The target is a HipA N-terminal subdomain 1 domain-containing protein from Betaproteobacteria: MTQHYYPTEHQGKPATIMMGWDRPLQGFFMVIEDGQNRGKYIYSNLDDPELIQFGGLPPCLDPFLAKLEALGLSVPDVMLDAIELDAALNEGNRRVEYNRDGSVKPQENKSAGR

Our starting binder is a nanobody of 123 residues: QVQLQESGGGLVQAGGSLRLSCAASGRTFSFKIMGWFRQAPGKEREFVTAITWRVGITNYADSVKGRFTISRDNAKNTAYLQMNSLKPEDTAVYYCAGWPIPTKRVEQFQGYWGQGTQVTVSS

Computed backbone of the complex, before any changes:
Amino acid sequence: MTQHYYPTEHQGKPATIMMGWDRPLQGFFMVIEDGQNRGKYIYSNLDDPELIQFGGLPPCLDPFLAKLEALGLSVPDVMLDAIELDAALNEGNRRVEYNRDGSVKPQENKSAGR
Amino acid sequence: QVQLQESGGGLVQAGGSLRLSCAASGRTFSFKIMGWFRQAPGKEREFVTAITWRVGITNYADSVKGRFTISRDNAKNTAYLQMNSLKPEDTAVYYCAGWPIPTKRVEQFQGYWGQGTQVTVSS
């Protein structure tokens, strides 16, 4: 799967949004983790009853954009476009970390043996 | 229904340039991604390049990096492919592709294809 990480805040607490494309399952995913409470999820696509018809992996990002809006959250447009491109090219494994301002973190987070 | 139409193909000498256009009809459609594929005689269709809608992220096949440039005009639903330093191995039918932004229940991978435009690069 492709994994895009964006640091944010939810209700005054640190949180991390992870979104991407799952090539084996041919769908998008989103997880929002509480940044200070180890392994706690504010949201997971696998727990969302509105996504049951998709097995938790919708064929477009729209349900996740609606969920982010409902939670008062957003992600950078560059991140959304990168995820859409991953799906169009059917990318299998990619990791991208973003800064709060939407810029991509330095390329040294990429493994030379990708 | 959405239609994609390529233009700008033709015959050009090696080292020359061509600019392809792909216009999308269908006033209710925007594309989240537009791109180009090509197919040479006797070969499989291959990816050339794509560009995204929001911020214009591009992806290029290694064989065309530094020689080809994709761009798009979102207001016109049109993508452009500037091809420089053309080589005989670039000879192919070039197909435009588009992935629409879902507006109702359109599936994510419901791609649209143009009819193709011939590019021939002579040595």

Everything we say here about structure and binding comes from computed predictions, not measurements. Residues are numbered sequentially along each chain, without an antibody scheme.

The site is mostly helical. The target offers acidic Asp77, Asp81 and Glu84 among nonpolar Val78, Leu80, Ala82, Leu85, Ala88 and Leu89, with Pro59 and Cys60 on a nearby loop. The binder's CDR2 gathers around Asp81, CDR1 meets Glu84, CDR3 reaches Ala88 and Cys60, and framework Phe47 rests on Leu89. Each round starts from the best design so far, the incumbent.

We begin with Ile33Arg in CDR1 and Phe109Tyr in CDR3. So, this variant versus the incumbent: it is predicted to bind far more weakly. Ile33 lies against the target's Glu84 and Leu85, while Phe109 has no lasting contact. The variant cannot be placed reliably. Burying a charge beside Leu85 may be costly, but we cannot separate the two swaps.

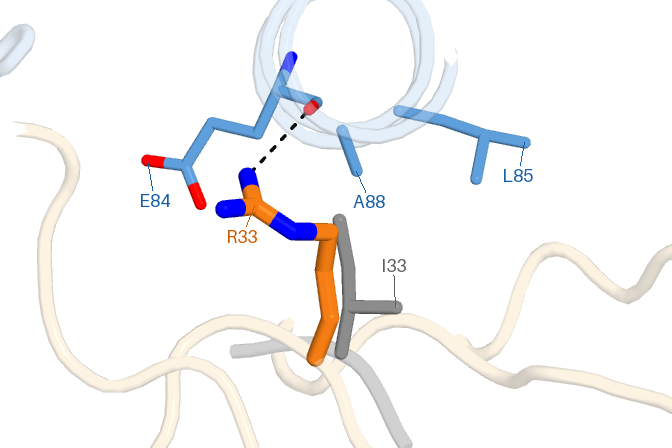
Ile33Arg beside target Glu84, Leu85 and Ala88, with the old side chain gray, the new one orange and target residues blue. These views use one predicted model apiece and draw its polar contacts as dashes; a bond that most other predictions lack is treated as absent in the text.

Round two is Thr52Ser, in CDR2. The variant's predicted affinity rises above the incumbent's. Both side chains hydrogen-bond to the target's Asp81, but serine, lacking the methyl group, gives up contact with Leu85. Perhaps the smaller residue lets the loop settle more comfortably. We carry Ser52 forward.

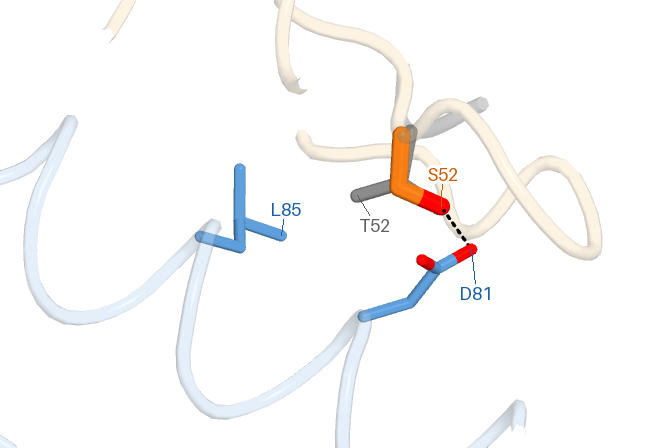
Thr52Ser with target Asp81 and Leu85.

Next comes Arg54Tyr, in the same loop. The swap sharply reduces modelled affinity. Arg54 lies along the target's Asp77, Leu80 and Asp81, holding Asp81 through both a salt bridge and a backbone hydrogen bond. With tyrosine, no convincing complex emerges. A rigid, neutral ring plausibly makes a poor replacement for a flexible cation among these acids.

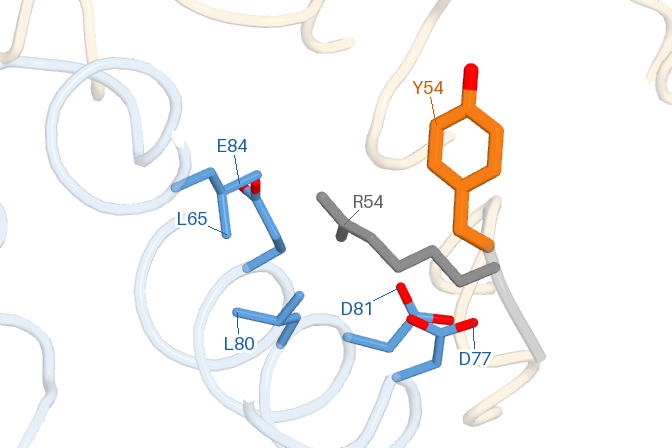
Arg54Tyr, laid onto the earlier pose, near target Asp77, Leu80 and Asp81.

Round four combines Arg54Tyr with Ile57His. For this binder, the pair is predicted to hinder binding severely. Ile57, also in CDR2, covers the target's Val78, Asp81 and Ala82, whereas the variant's placement is uncertain. Tyrosine alone already does this, so we learn only that histidine does not rescue it.

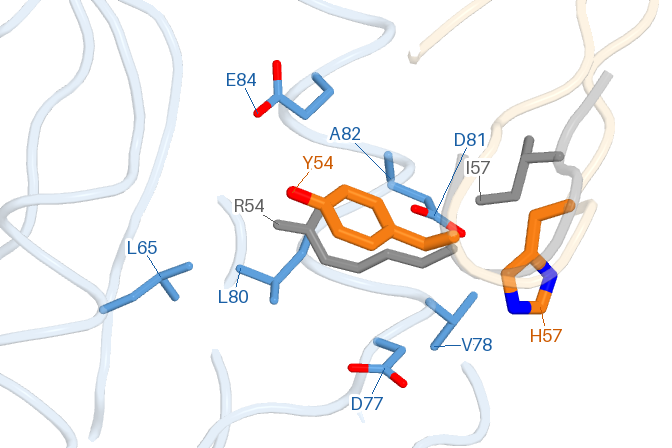
Arg54Tyr and Ile57His with target Asp77, Val78, Asp81 and Ala82.

Now take Ser52Lys with Arg54Phe. Against the incumbent, this variant is expected to bind much more weakly. The hydroxyl and the guanidinium that hold the target's Asp81 are both gone, and no dependable pose remains. Offering a positive charge from position 52 apparently does not compensate.

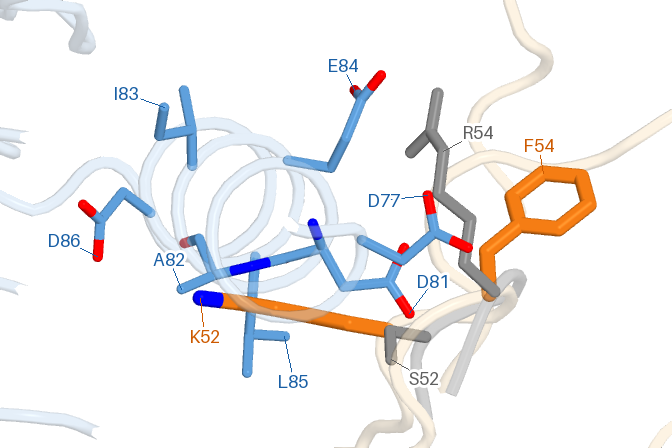
Ser52Lys and Arg54Phe, laid onto the earlier pose, near target Asp77, Asp81 and Leu85.

Round six is Arg54Lys. Computed affinity sinks far below the incumbent's. Lysine keeps the charge, yet arginine's grip on the target's Asp81 gives way to an unresolved interface. We can infer that charge is not enough: arginine's reach and its flat group of hydrogen-bond donors may matter too.

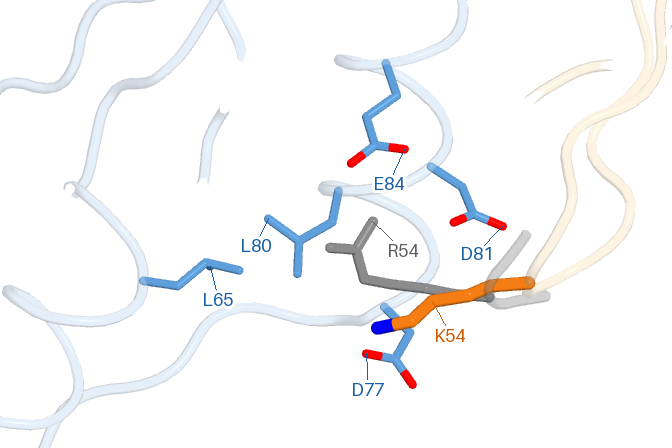
Arg54Lys with target Asp77, Asp81 and Glu84.

Then we have Arg54Leu. This swap reduces predicted affinity. Leucine still touches the target's Asp77, Leu80 and Asp81 and keeps the backbone hydrogen bond, but the salt bridge disappears and the binder shifts. That bridge is a likely part of the cost, although the contacts do not tell us why leucine suffers less than lysine.

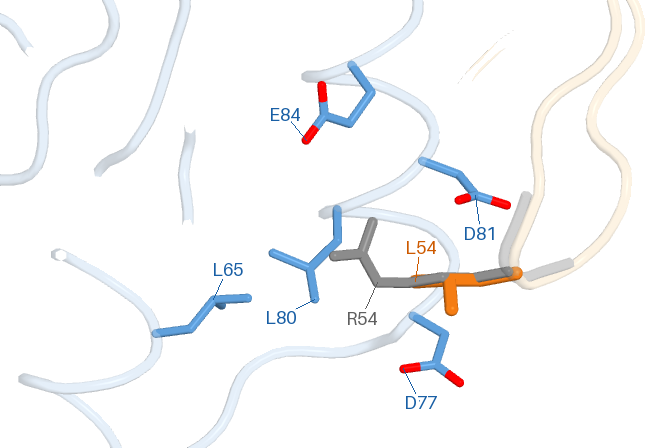
Arg54Leu with target Asp77, Leu80 and Asp81.

Round eight pairs Ser52Thr with Trp53Phe in CDR2. Together they are roughly binding-neutral in the prediction. Threonine regains the target's Leu85, while phenylalanine loses tryptophan's faint contact with Asp81. The binder moves, and its Arg54 gains salt bridges to Asp77 and Glu84 but loses its backbone bond to Asp81. These changes may cancel, and the incumbent stays.

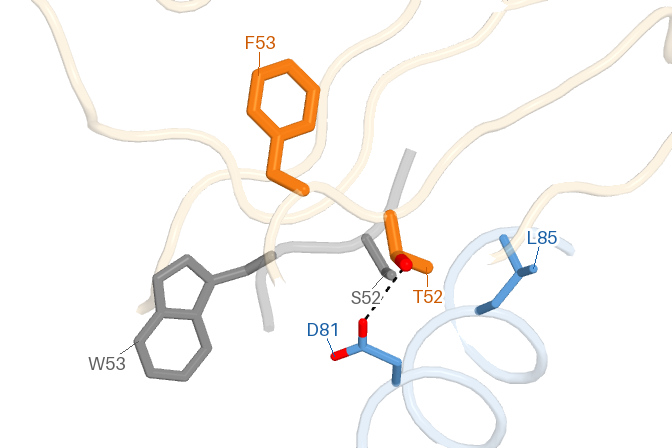
Ser52Thr and Trp53Phe with target Asp81 and Leu85.

We move to CDR3 for Val106Ser. So, variant versus incumbent: the variant binds more weakly in the model. Valine only grazes the target's Pro59, and serine has no steady partner. So small a contact hardly explains the result, and an effect on the loop's shape is only a guess.

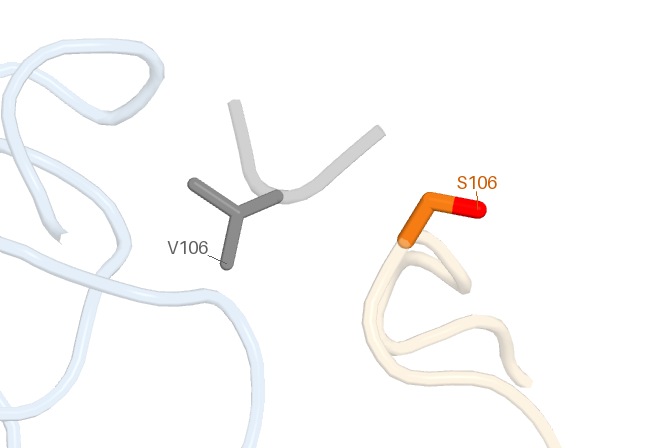
Val106Ser, with the old binder laid onto the new pose and no target residue close enough to draw.

Round ten brings Ser52Thr with Lys104Val in CDR3. Predicted affinity falls far below the incumbent's. Threonine keeps the bond to the target's Asp81 and again touches Leu85, while neither residue at 104 makes steady contact. We have seen threonine trail serine, but these contacts do not account for so large a drop.

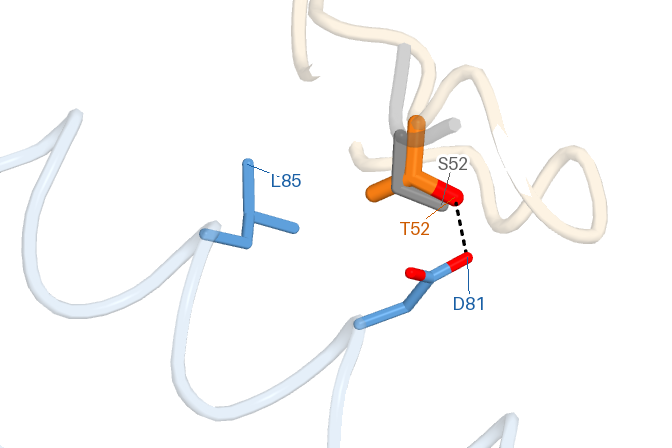
Ser52Thr with target Asp81 and Leu85.

Next are Ile57Phe and, in CDR3, Thr103Val. The swaps greatly reduce computed affinity. Ile57 fits against the target's Val78, Asp81 and Ala82, Thr103 has no regular partner, and the variant finds no trustworthy pose. The ring may be too bulky against the helix, though the CDR3 change could also be responsible.

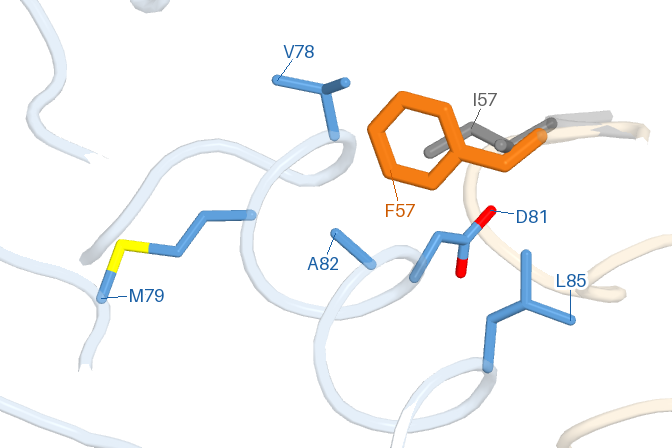
Ile57Phe, laid onto the earlier pose, near target Val78, Asp81 and Ala82.

Round twelve joins Val55Glu in CDR2 with Val106Tyr. For this binder, the combination is predicted to be about neutral. Glutamate keeps valine's backbone bond to the target's Asp81 and its contacts with Asp77 and Val78, but puts a negative charge near Asp77. Meanwhile, Tyr106 reaches the target's Phe54 and Pro63, and the binder's Phe109 gains a backbone hydrogen bond with Pro59 and contact with Glu84. The CDR3 gains may offset the repulsion. Neither swap is kept.

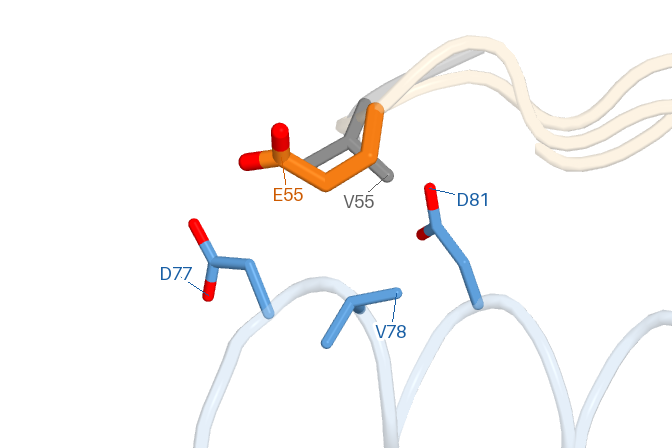
Val55Glu with target Asp77, Val78 and Asp81.

Now consider Ser52Leu with Arg54Phe. Set beside the incumbent, this variant is modelled as binding far more weakly. Two polar partners of the target's Asp81 become hydrophobic, and the complex is no longer well defined. Presumably that carboxylate is hard to cover without side chains that can bond to it.

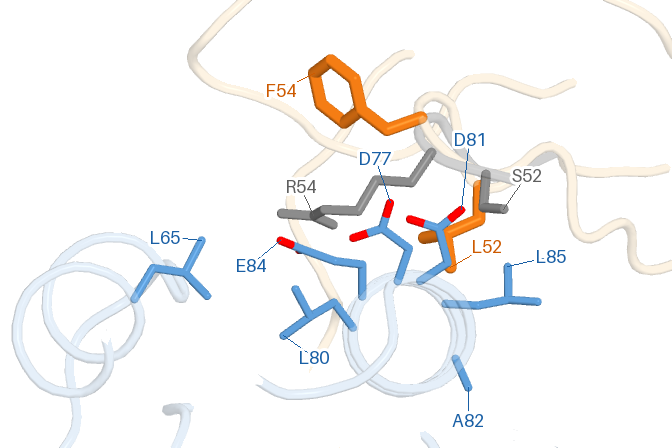
Ser52Leu and Arg54Phe, laid onto the earlier pose, near target Leu80, Asp81 and Leu85.

Round fourteen is Ile57Leu with Glu107Pro in CDR3. Expected affinity climbs above the incumbent's. Leucine keeps the target's Asp81 and Ala82 and trades Val78 for Leu85. Proline brushes Pro59, where glutamate had no steady contact. Elsewhere, the target's Glu84 gains a hydrogen bond from Trp53 and a salt bridge from Arg54, and the binder's Pro102 meets Pro59. Better packing, a stiffer loop or less negative charge could each contribute. Both swaps go forward.

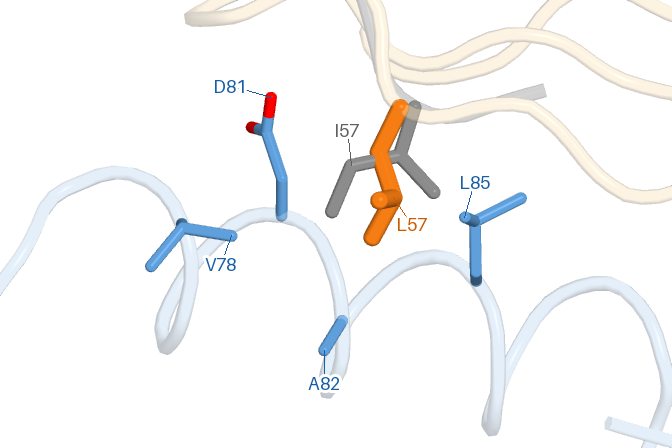
Ile57Leu with target Val78, Asp81, Ala82 and Leu85.

On that incumbent we try Val55Thr and Val106Ile. The swaps cut predicted affinity steeply. Val55 sits against the target's Asp77, Val78 and Asp81, while Val106 now has no stable contact. The variant cannot be positioned with confidence. Threonine's hydroxyl may be unwelcome beside Val78, but glutamate was tolerated here with a different partner swap, so polarity alone is a doubtful explanation.

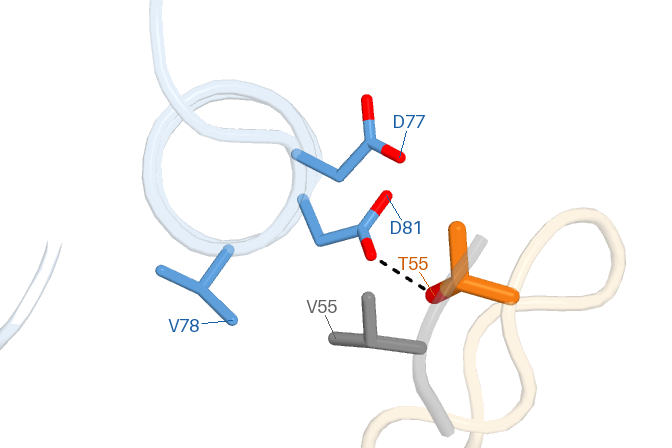
Val55Thr with target Asp77, Val78 and Asp81.

Round sixteen combines Ile33Leu with Pro102His in CDR3. The pair strongly hinders binding in the model. Ile33 spans the target's Glu84, Leu85 and Ala88, whereas leucine reaches only Leu85. Pro102 rests on the target's Pro59 and Cys60, whereas histidine merely skims Asp62. The binder shifts, its Ser52 leaves Leu85, and its Trp53 and Arg54 lose their bonds to Glu84. Either swap could be unseating it.

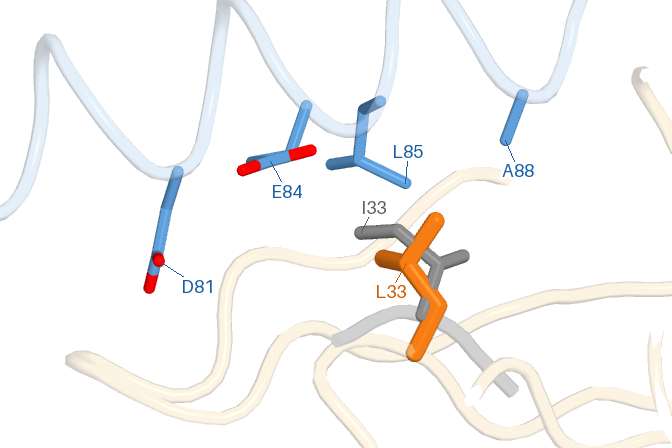
Ile33Leu with target Glu84, Leu85 and Ala88.

Next we take Lys32His in CDR1 with Pro100Ala in CDR3. So, this variant versus the incumbent: it is predicted to bind tighter. Lys32, which began with a salt bridge to the target's Glu84, by now only leans on it, and histidine adds a hydrogen bond. Neither residue at 100 holds the target, but the binder's Phe109 gains contact with Glu84, while Ser52 loses Leu85. The new bond may help, as may a freer CDR3. We keep both swaps.

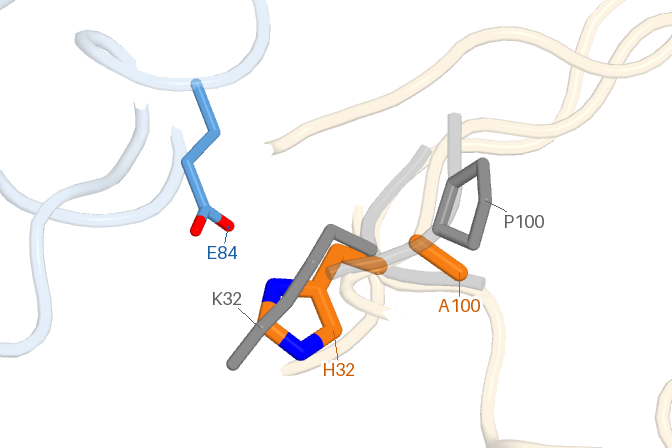
Lys32His and Pro100Ala with target Glu84.

Round eighteen is Ser52Val. Predicted affinity drops far below the incumbent's. Serine hydrogen-bonds to the target's Asp81, which valine's side chain cannot do, and no reliable pose is found. Since similarly shaped threonine held a pose in earlier designs, the missing hydroxyl is the likely cause.

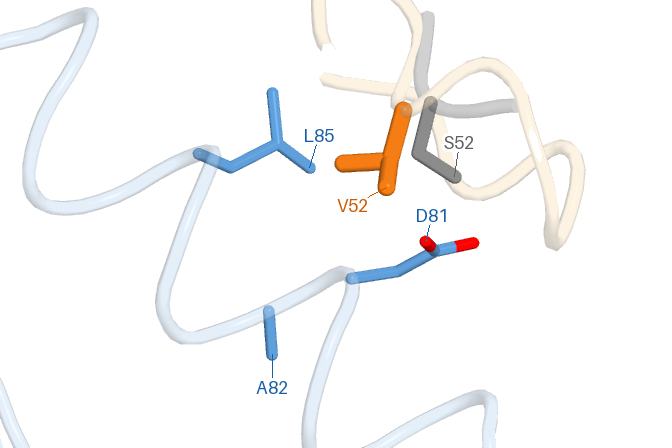
Ser52Val, laid onto the earlier pose, near target Asp81, Ala82 and Leu85.

The best design overall carries Lys32His, Thr52Ser, Ile57Leu, Pro100Ala and Glu107Pro. Its interface is modelled with confidence, and it is predicted to bind far better than the start.

Here is its sequence: QVQLQESGGGLVQAGGSLRLSCAASGRTFSFHIMGWFRQAPGKEREFVTAISWRVGLTNYADSVKGRFTISRDNAKNTAYLQMNSLKPEDTAVYYCAGWAIPTKRVPQFQGYWGQGTQVTVSS

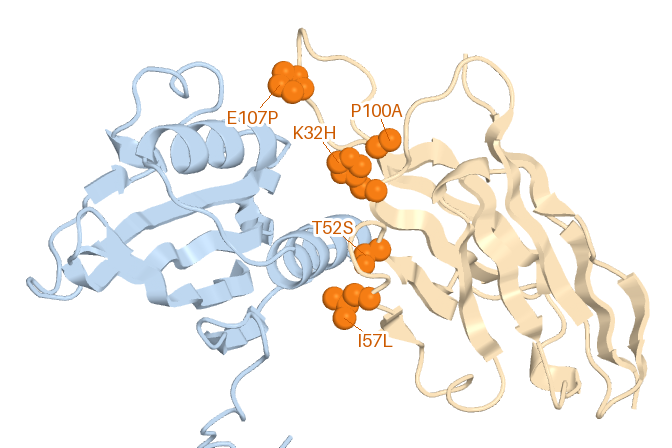
The final complex, with the target pale blue, the binder pale orange and side chains that differ from the start as orange spheres.

So what does this target want? The predictions favor a binder that surrounds Asp81 with a small hydroxyl at 52, arginine at 54 and backbone hydrogen bonds from 54 and 55. The target's Glu84 takes a further salt bridge from that arginine and a hydrogen bond from His32. Around this polar center they favor aliphatic side chains, with Ile33, Val55 and Leu57 covering the target's Val78, Ala82, Leu85 and Ala88. At the edges, the binder's Phe47 and Asn59 meet Leu89, Trp99 meets Ala88, Ile101 meets Cys60, and Phe109 lies against Phe28, Glu84, Ala87 and Ala88. His32, Leu57, Ala100 and Pro107 arrived in pairs, so their individual worth remains open.

The predictions argue against replacing Arg54, even with lysine, removing the hydroxyl at 52, or putting serine at 106. More tentatively, because the evidence comes from paired swaps, they disfavor rings at 57 and changes to Ile33 or Pro102.